Substitutions in a minibinder against a Mesorhizobium DUF4102 protein

The binder covered a patch of strands and adjoining loops on a DUF4102 domain-containing protein from Mesorhizobium sp., together with part of its proline-rich C-terminal tail. All structures and outcomes here came from computation, not measurement.

Target sequence: MPLTDSACRAAKAENASKKLSDGGGLYLYVPPTGSKAWRMNYRFGGKQKTLSFGPYPRVTLADARALRENAKRALADGVDPAMIKGKTATGRMTASKPLPASGTPDRSRHGFPPMPSGC

Starting binder, a helical protein of 94 residues: SSYFENISEEDAEIVYRIIGMLLDVKSIDGKRKLFKKLVKKYKLSRYQLYLAFYYAAYAVEYLIDNGDDDDNLTERIDAYEEIAAVVYVYIRDN

Backbone model:
């Protein structure tokens, strides 16, 4: 069943995160912290991927559904919707992140995301 | 949100080790049981508990933004989400 505004507002997680589906890969992520967010699972190039549409309730159910439809149109056109969002969509803290030497990736520590640097 | 500065090599290493062990356990209940044992075994400080939570939560965001080439991305995100929940609940309840 599709979500309602009241279901989104009332959703709580006590001991494990919940994912409340609205169909088409769109879901509301509900962690025990209470910080709800919209996400969309999709496939591109034979791989499963995830988009984050942002926090609930700042991003409303109607907003999230519109974003899902935009992502679906990009997919229908053979475009990865993640590429449309790009790093220019937000003021990310990329300047403090270490870079691989000379553009050759060092895979010796791969499998773990790096520790976050300060904001 | 809380940001950590000057994370010591010791604190980073123990968090990576704990996270690595939790990633190997499939169920959230198994992760919860293991985490309780690891807190006692390594005598984790409150700082290390908060760092473990923050790292797991950050790892989710990192994989969403940067994990395009990972065949098992959704499973990896789910695992870190479970870890973040386990650690958060432990901090909340203890």
């Amino acid at each position: 069943m599709p979500l309602t505004d009241s279901a989104c507002r009332a959703a709580k997680a006590e001991n494990a995160s919940k994912k409340l589906s609205d169909g088409g890969g769109l879901y509301l992520y509900v962690p025990p912290t209470g910080s709800k967010a919209w996400r969309m699972n999709y496939r591109f190039g034979g791989k499963q991927k995830t988009l984050s549409f942002g926090p609930y309730p700042r991003v409303t159910l109607a907003d999230a559904r519109a974003l899902r439809e935009n992502a679906k149109r990009a997919l229908a056109d053979g475009v990865d919707p993640a590429m449309i969002k790009g790093k220019t969509a937000t003021g990310r803290m990329t300047a403090s992140k270490p870079l691989p030497a000379s553009g050759t990736p060092d895979r010796s520590r791969h499998g773990f995301p790096p520790m976050p640097s300060g904001c | 949100s809380s940001y950590f500065e000057n994370i010591s090599e010791e604190d980073a290493e123990i968090v990576y080790r704990i996270i690595g062990m939790l990633l190997d356990v499939k169920s959230i209940d198994g992760k919860r049981k293991l985490f309780k044992k690891l807190v006692k075994k390594y005598k984790l400080s409150r700082y290390q508990l908060y760092l473990a939570f923050y790292y797991a939560a950050y790892a989710v965001e990192y994989l969403i933004d940067n994990g395009d080439d990972d065949d098992n991305l959704t499973e990896r995100i789910d695992a870190y989400e479970e870890i973040a929940a386990v650690v958060y609940v432990y901090i909340r309840d203890n």

Each trial modified the current lead, initially the starting binder, and was compared with it.

Trial 1. Y58S+A85E+R92K altered binder residues that packed on target Pro116 and Pro32 and hydrogen-bonded to target Glu14 and Asn15, respectively. Predicted binding was judged far worse. No reliable pose emerged, so the cause was uncertain, although glutamate may have been too large beside Pro32.

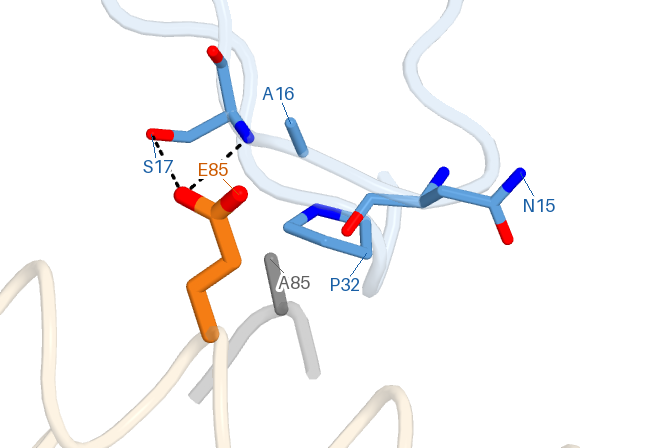
A85E near target Asn15, Ala16, Ser17 and Pro32, with the old side chain gray, the new one orange and target residues blue. Only one of the repeated predictions is pictured each time, with dashes for its possible hydrogen bonds; the description keeps to bonds found in a majority of the models.

Trial 2. In Y55W+I77D+A85Q, binder Tyr55 had contacted target Pro113 and Met115, Ile77 had grazed target Arg39 and Thr50, and Ala85 had rested on target Pro32. Given these substitutions, the binder was expected to bind far less well. It could not be placed confidently. Crowding at 55 or 85, or the new charge at 77, were possible causes.

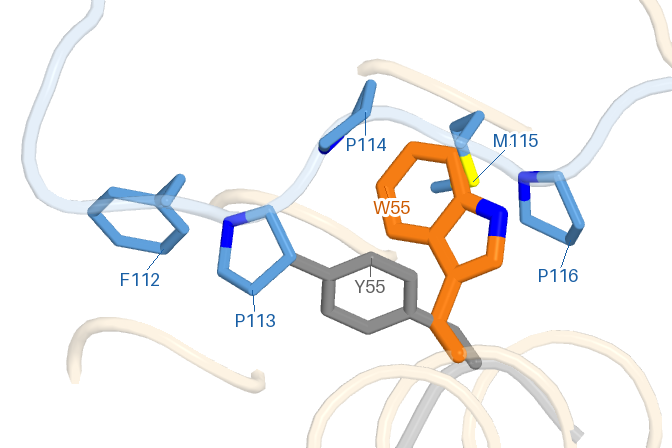
Y55W, laid onto the earlier design's pose, beside target Phe112 through Pro116.

Trial 3. L73I+E81D replaced a binder leucine that brushed target Gln48 and Lys49, and a glutamate that packed on target Tyr29 and formed salt bridges with Lys19 and Arg39. Predicted affinity was raised, and this variant became the current lead. Asp81 gave up Lys19, kept Arg39 and added a hydrogen bond to Tyr29. Ile73 packed on Lys49, while binder residues 71, 73 and 74 formed backbone-to-backbone hydrogen bonds with Gln48. Both the strand contacts and the shorter acid's fit plausibly helped.

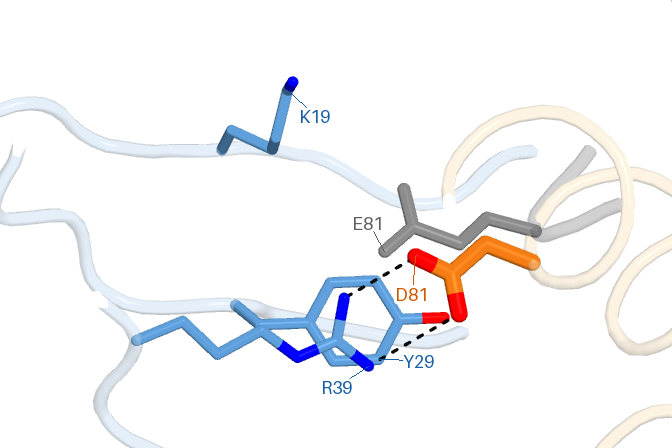
E81D with target Lys19, Tyr29 and Arg39.

Trial 4. A57L+T74F+E82D changed two binder residues without steady target contacts, along with Thr74, which hydrogen-bonded to target Gln48, Lys49 and Thr50. The variant bound more tightly in the model and became the current lead. Phe74 packed on target Asn41, Gln48 and Lys49 and kept a backbone hydrogen bond to Gln48. The pose shifted, and binder Tyr16 gained packing on target Leu99. The ring may have covered the strands better, but its contribution was not separated from those of Leu57 and Asp82, which remained out of steady contact.

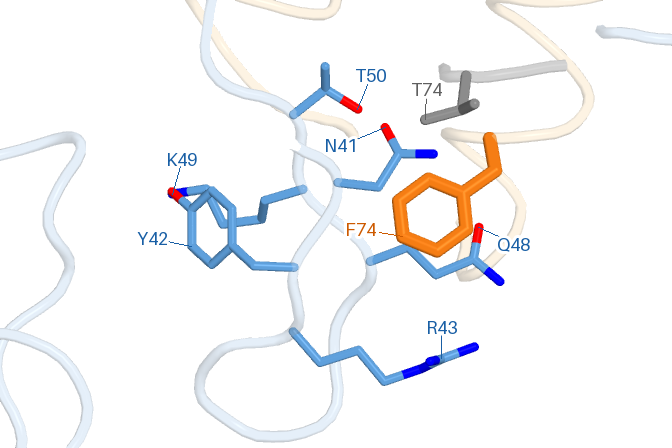
T74F with target Asn41, Gln48, Lys49 and Thr50.

Trial 5. R32T+D81A replaced binder Arg32, hydrogen-bonded to the target Asn15 backbone, and Asp81, the partner of target Tyr29 and Arg39. Per the model, the pair probably lowered affinity sharply. Thr32 made no steady contact, and Ala81 only packed on Tyr29. The lost hydrogen bonds and salt bridge were the likely cost.

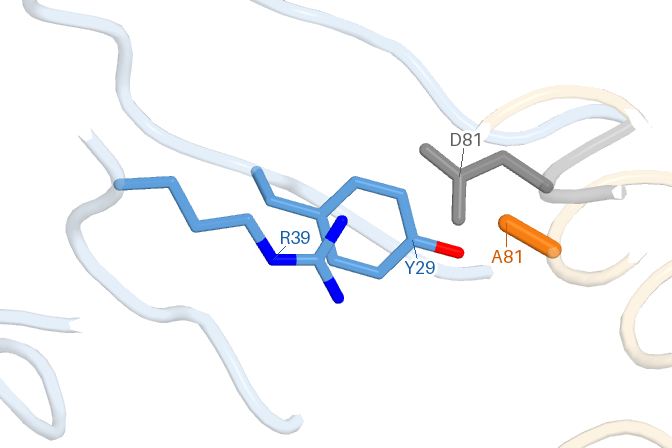
D81A with target Tyr29 and Arg39.

Trial 6. F4I+F74Q exchanged binder rings that lay on target Met115 and Pro116, and on target Asn41, Gln48 and Lys49, respectively. Computed binding was judged about equivalent. Ile4 retained Met115, while Gln74 packed on Asn41 and Gln48 and hydrogen-bonded to the Lys49 backbone. A polar side chain could apparently serve on this polar surface too.

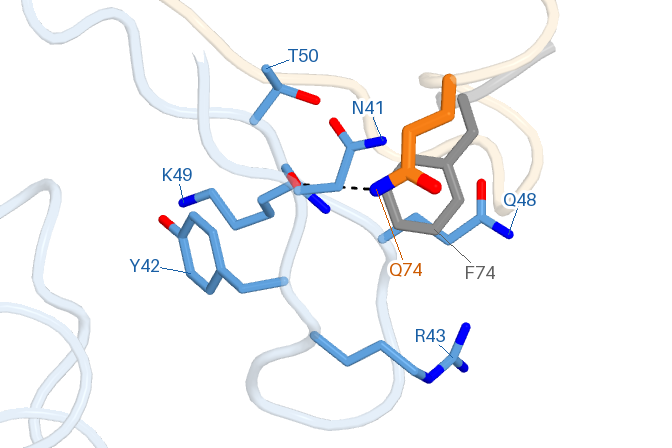
F74Q with target Asn41, Gln48, Lys49 and Thr50.

Trial 7. Y55V+R76F+Y88T involved binder Tyr55 and Arg76, both now hydrogen-bonded to the target Leu99 backbone, and Tyr88, which packed on target Pro32 and Thr33. Tyr55 also touched target Phe112, and Arg76 touched Pro98 and Ala101. With these changes, much weaker binding was expected. The pose moved, Val55 and Thr88 lost steady contact, and Phe76 met target His110. The smaller side chains probably could not replace the tyrosines' reach.

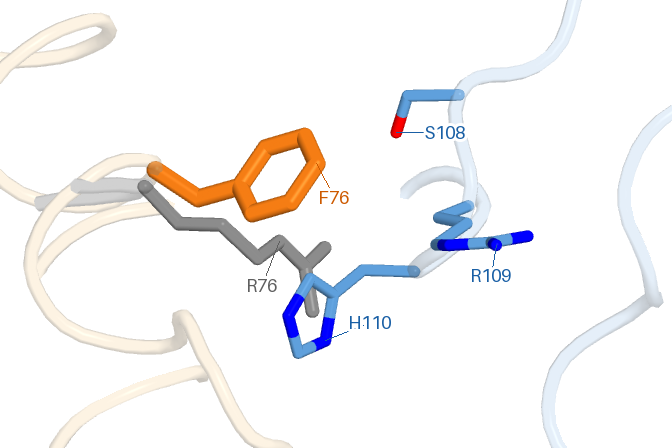
R76F, with the old binder laid onto the new pose, near target Ser108, Arg109 and His110.

Trial 8. I73M+R76K changed binder Ile73, which contacted target Gln48, and Arg76, which contacted target Pro98, Leu99 and Ala101. Predicted affinity was neither appreciably raised nor lowered. In a shifted pose, Met73 kept the backbone hydrogen bond and extended its packing to target Lys49 and Thr50, whereas Lys76 had no steady partner. Either the effects offset each other or Arg76 contributed little.

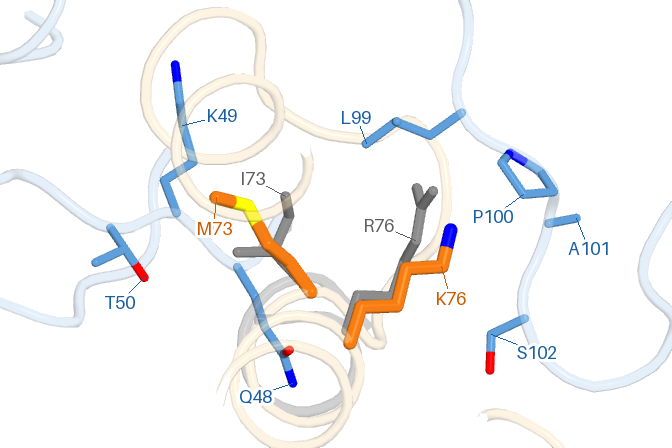
I73M+R76K with target Gln48 through Thr50 and Leu99 through Ser102.

Trial 9. I18V+Y50M+A85S altered two binder residues lacking steady target contact, plus Ala85 against target Pro32. The modelled variant bound about as tightly as the current lead. Ser85 kept Pro32 and hydrogen-bonded to the target Ser17 backbone. Set beside the glutamate and glutamine variants, this suggested a site with room only for small residues.

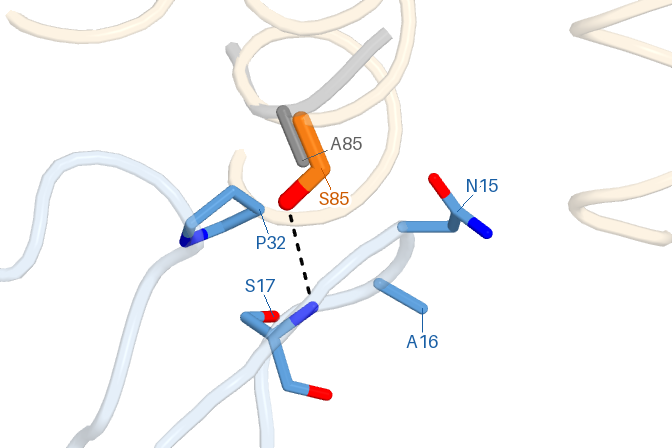
A85S with target Asn15, Ala16, Ser17 and Pro32.

Trial 10. In D71N+F74L+Y80E, binder Asp71 had contacted target Gln48, Phe74 had covered target Asn41, Gln48 and Lys49, and Tyr80 had packed on target Pro98 and hydrogen-bonded to the Leu99 backbone. The model indicated a large drop in affinity. The pose changed, Asn71 and Leu74 lost their hydrogen bonds, and Glu80 merely grazed target Phe112. Since position 74 had tolerated glutamine, losing the Tyr80 ring was a plausible cause, though it was not isolated.

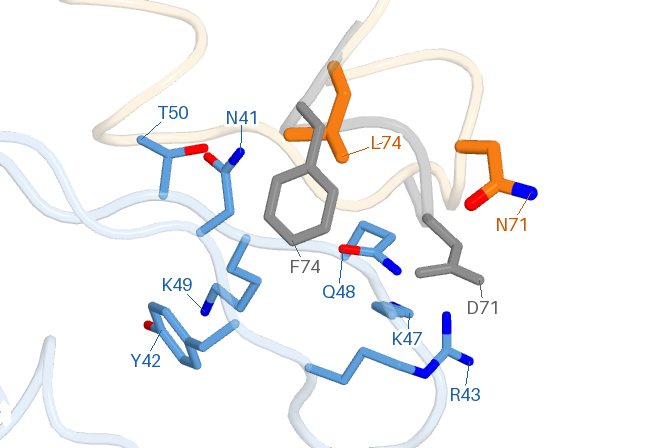
F74L+D71N with target Asn41 and Lys47 through Thr50.

Trial 11. E5K+D24N replaced binder Glu5, in marginal contact with target Met115, and Asp24, hydrogen-bonded to the target Gly103 backbone. Predicted binding was judged much the same. Lys5 had no steady contact and Asn24 only skimmed target Ser102, so neither acid appeared important.

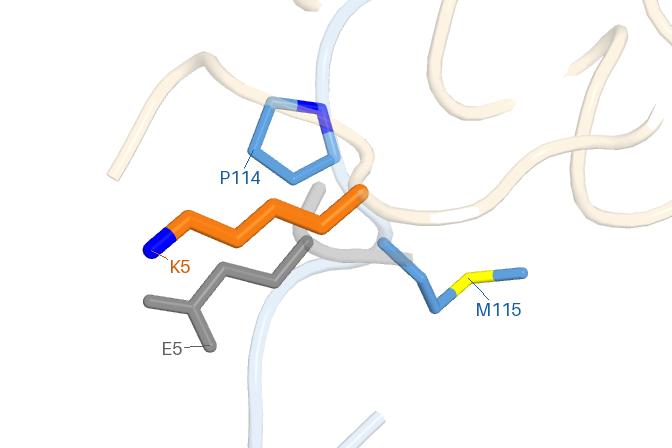
E5K near target Pro114 and Met115.

Trial 12. I73V+R92H shortened binder Ile73, beside target Gln48, and replaced Arg92, which hydrogen-bonded to target Asn15 and the Glu14 backbone. With this pair, the binder was expected to bind far more weakly. The pose shifted, Val73 kept its packing but lost its backbone hydrogen bond, and His92 made no steady contact. That bond at 73 had also disappeared without penalty in trial 6, pointing toward the loss of arginine's long hydrogen-bond donor.

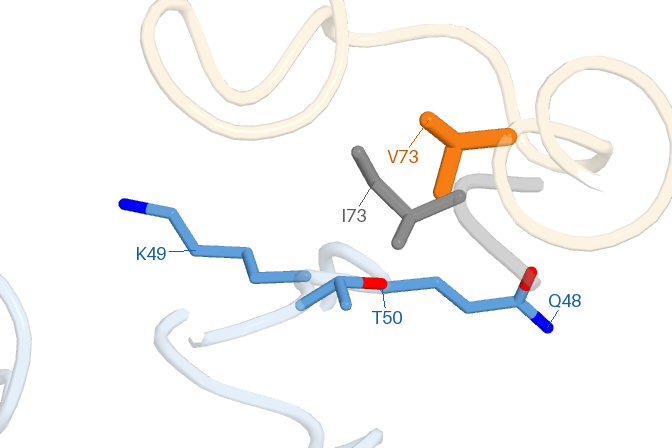
I73V with target Gln48, Lys49 and Thr50.

Trial 13. R17A+Y62S+D71E changed binder Arg17, which had no steady partner, Tyr62, which lay on target Lys97 and Pro98, and Asp71, next to target Gln48. Computed affinity stayed about level despite a shift in pose. Ala17 brushed target Arg107, Ser62 lost contact, and Glu71 hydrogen-bonded to Gln48 through its backbone. The Tyr62 packing seemed dispensable.

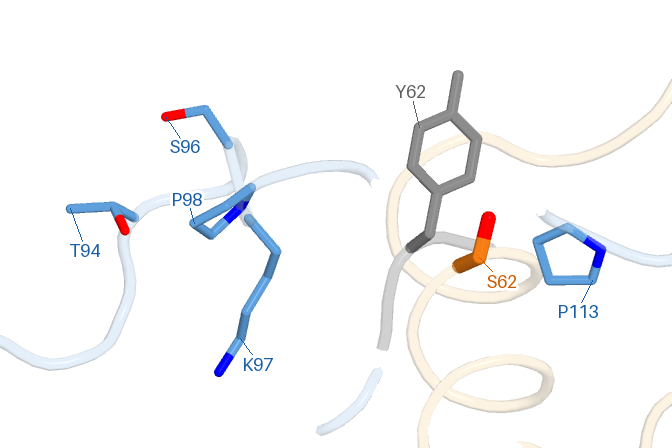
Y62S near target Ser96, Lys97, Pro98 and Pro113.

Trial 14. R17W+Y62N+N72M again replaced binder Arg17 and Tyr62, the latter on target Lys97 and Pro98, together with Asn72, which grazed target Gln48 and Ala101. The variant was predicted to bind about as tightly as the current lead. Trp17 packed on target Pro105, while Asn62 and Met72 made only glancing contacts. This supported a minor role for the ring at 62.

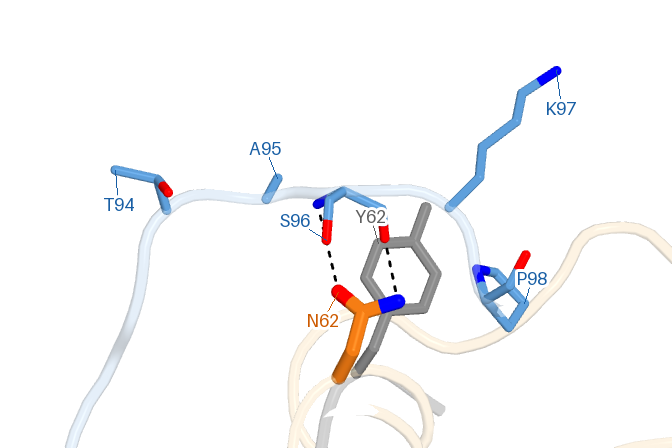
Y62N near target Ser96, Lys97 and Pro98.

Trial 15. Y55R+Y80P+D81Q replaced both binder tyrosines bonded to the target Leu99 backbone, and the acid that engaged target Tyr29 and Arg39. According to the model, affinity probably fell steeply. In an altered pose, Arg55 hardly reached Leu99 and Pro80 lost contact. Gln81 packed on Tyr29 and hydrogen-bonded to Arg39 but could not form a salt bridge. Any of these losses could have contributed, and proline may also have distorted the fourth helix.

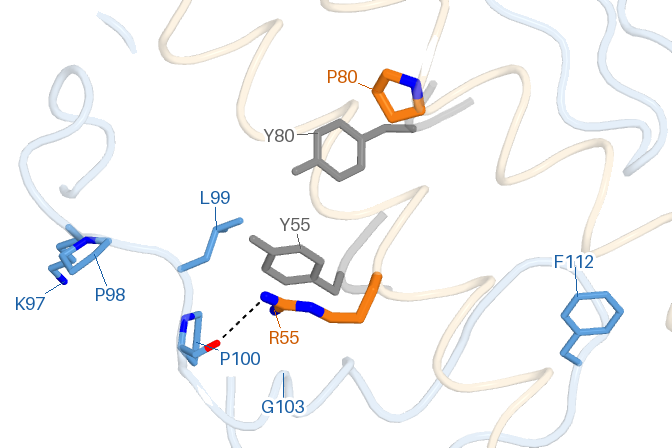
Y55R+Y80P with target Lys97 through Pro100, Gly103 and Phe112.

Trial 16. Y16I+E61Q+F74T changed binder Tyr16, on target Leu99 and Phe112, Glu61, without steady contact, and Phe74, on target Asn41, Gln48 and Lys49. Modelled binding was judged comparable. Ile16 kept both hydrophobic partners and added target His110, Thr74 hydrogen-bonded to Gln48, and the first helix gained contacts with target Arg107. Either those gains compensated or Phe74 mattered less than trial 4 had suggested.

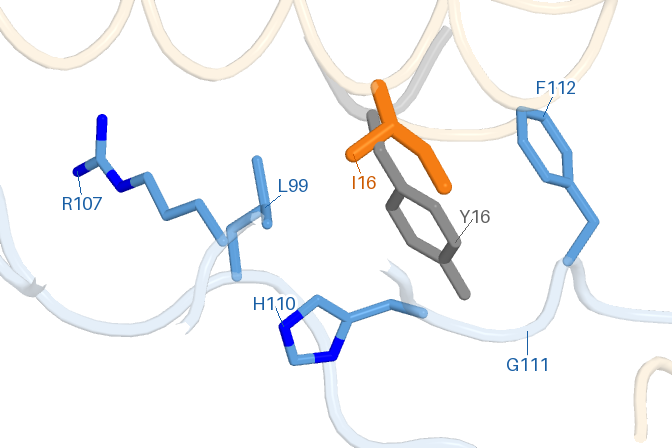
Y16I with target Leu99, Arg107, His110 and Phe112.

Trial 17. I64N+D71Y replaced binder Ile64, packed on target Thr50 and Ser52, and Asp71, hydrogen-bonded to the target Gln48 backbone. Given these substitutions, the binder was expected to bind less well. The pose moved, Asn64 retained only Thr50, and Tyr71 scarcely contacted Gln48. Poorer nonpolar packing at 64 or bulk in the loop at 71 could have been responsible.

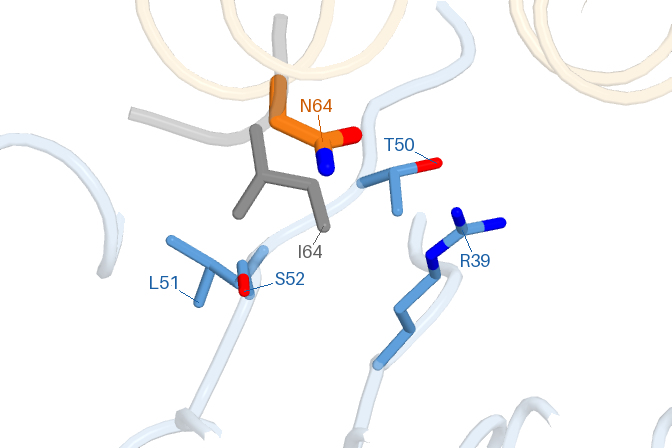
I64N with target Arg39, Thr50, Leu51 and Ser52.

The best design was that of trial 4, carrying A57L+L73I+T74F+E81D+E82D. Its modelled interface was confident, and its predicted binding was far better than that of the starting binder.

Final binder: SSYFENISEEDAEIVYRIIGMLLDVKSIDGKRKLFKKLVKKYKLSRYQLYLAFYYALYAVEYLIDNGDDDDNIFERIDAYDDIAAVVYVYIRDN

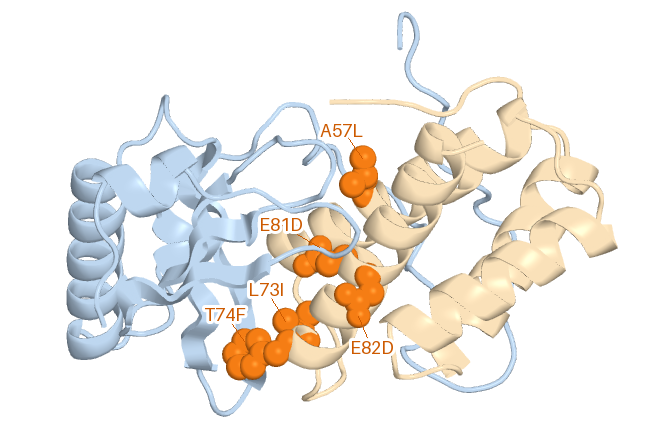
The final complex, with the target pale blue, the binder pale orange and side chains that differ from the start as orange spheres.

Because substitutions always came in groups, preferences at single positions remained inferences. The predictions favored an interface carried largely by the binder's fourth helix. It offered an acid at 81, with aspartate in the best design, for target Tyr29 and Arg39, alanine or serine at 85 against target Pro32, and arginine at 92 for target Glu14 and Asn15. Isoleucine or methionine at 73 suited the strand at target Gln48, where position 74 accepted phenylalanine, glutamine or threonine.

The predictions also favored tyrosines at binder positions 55 and 80, which combined ring packing with hydrogen bonds to the target Leu99 backbone, and a hydrophobic residue at 16 against target Leu99 and Phe112. Binder Arg32, Ile64, Tyr88 and an acid at 71 appeared worth keeping, whereas positions 5, 17, 24 and 62 were permissive. The changes to avoid were those that recurred in large predicted losses: neutralizing 81, placing a long side chain at 85, and replacing Tyr55, Tyr80 or Arg92.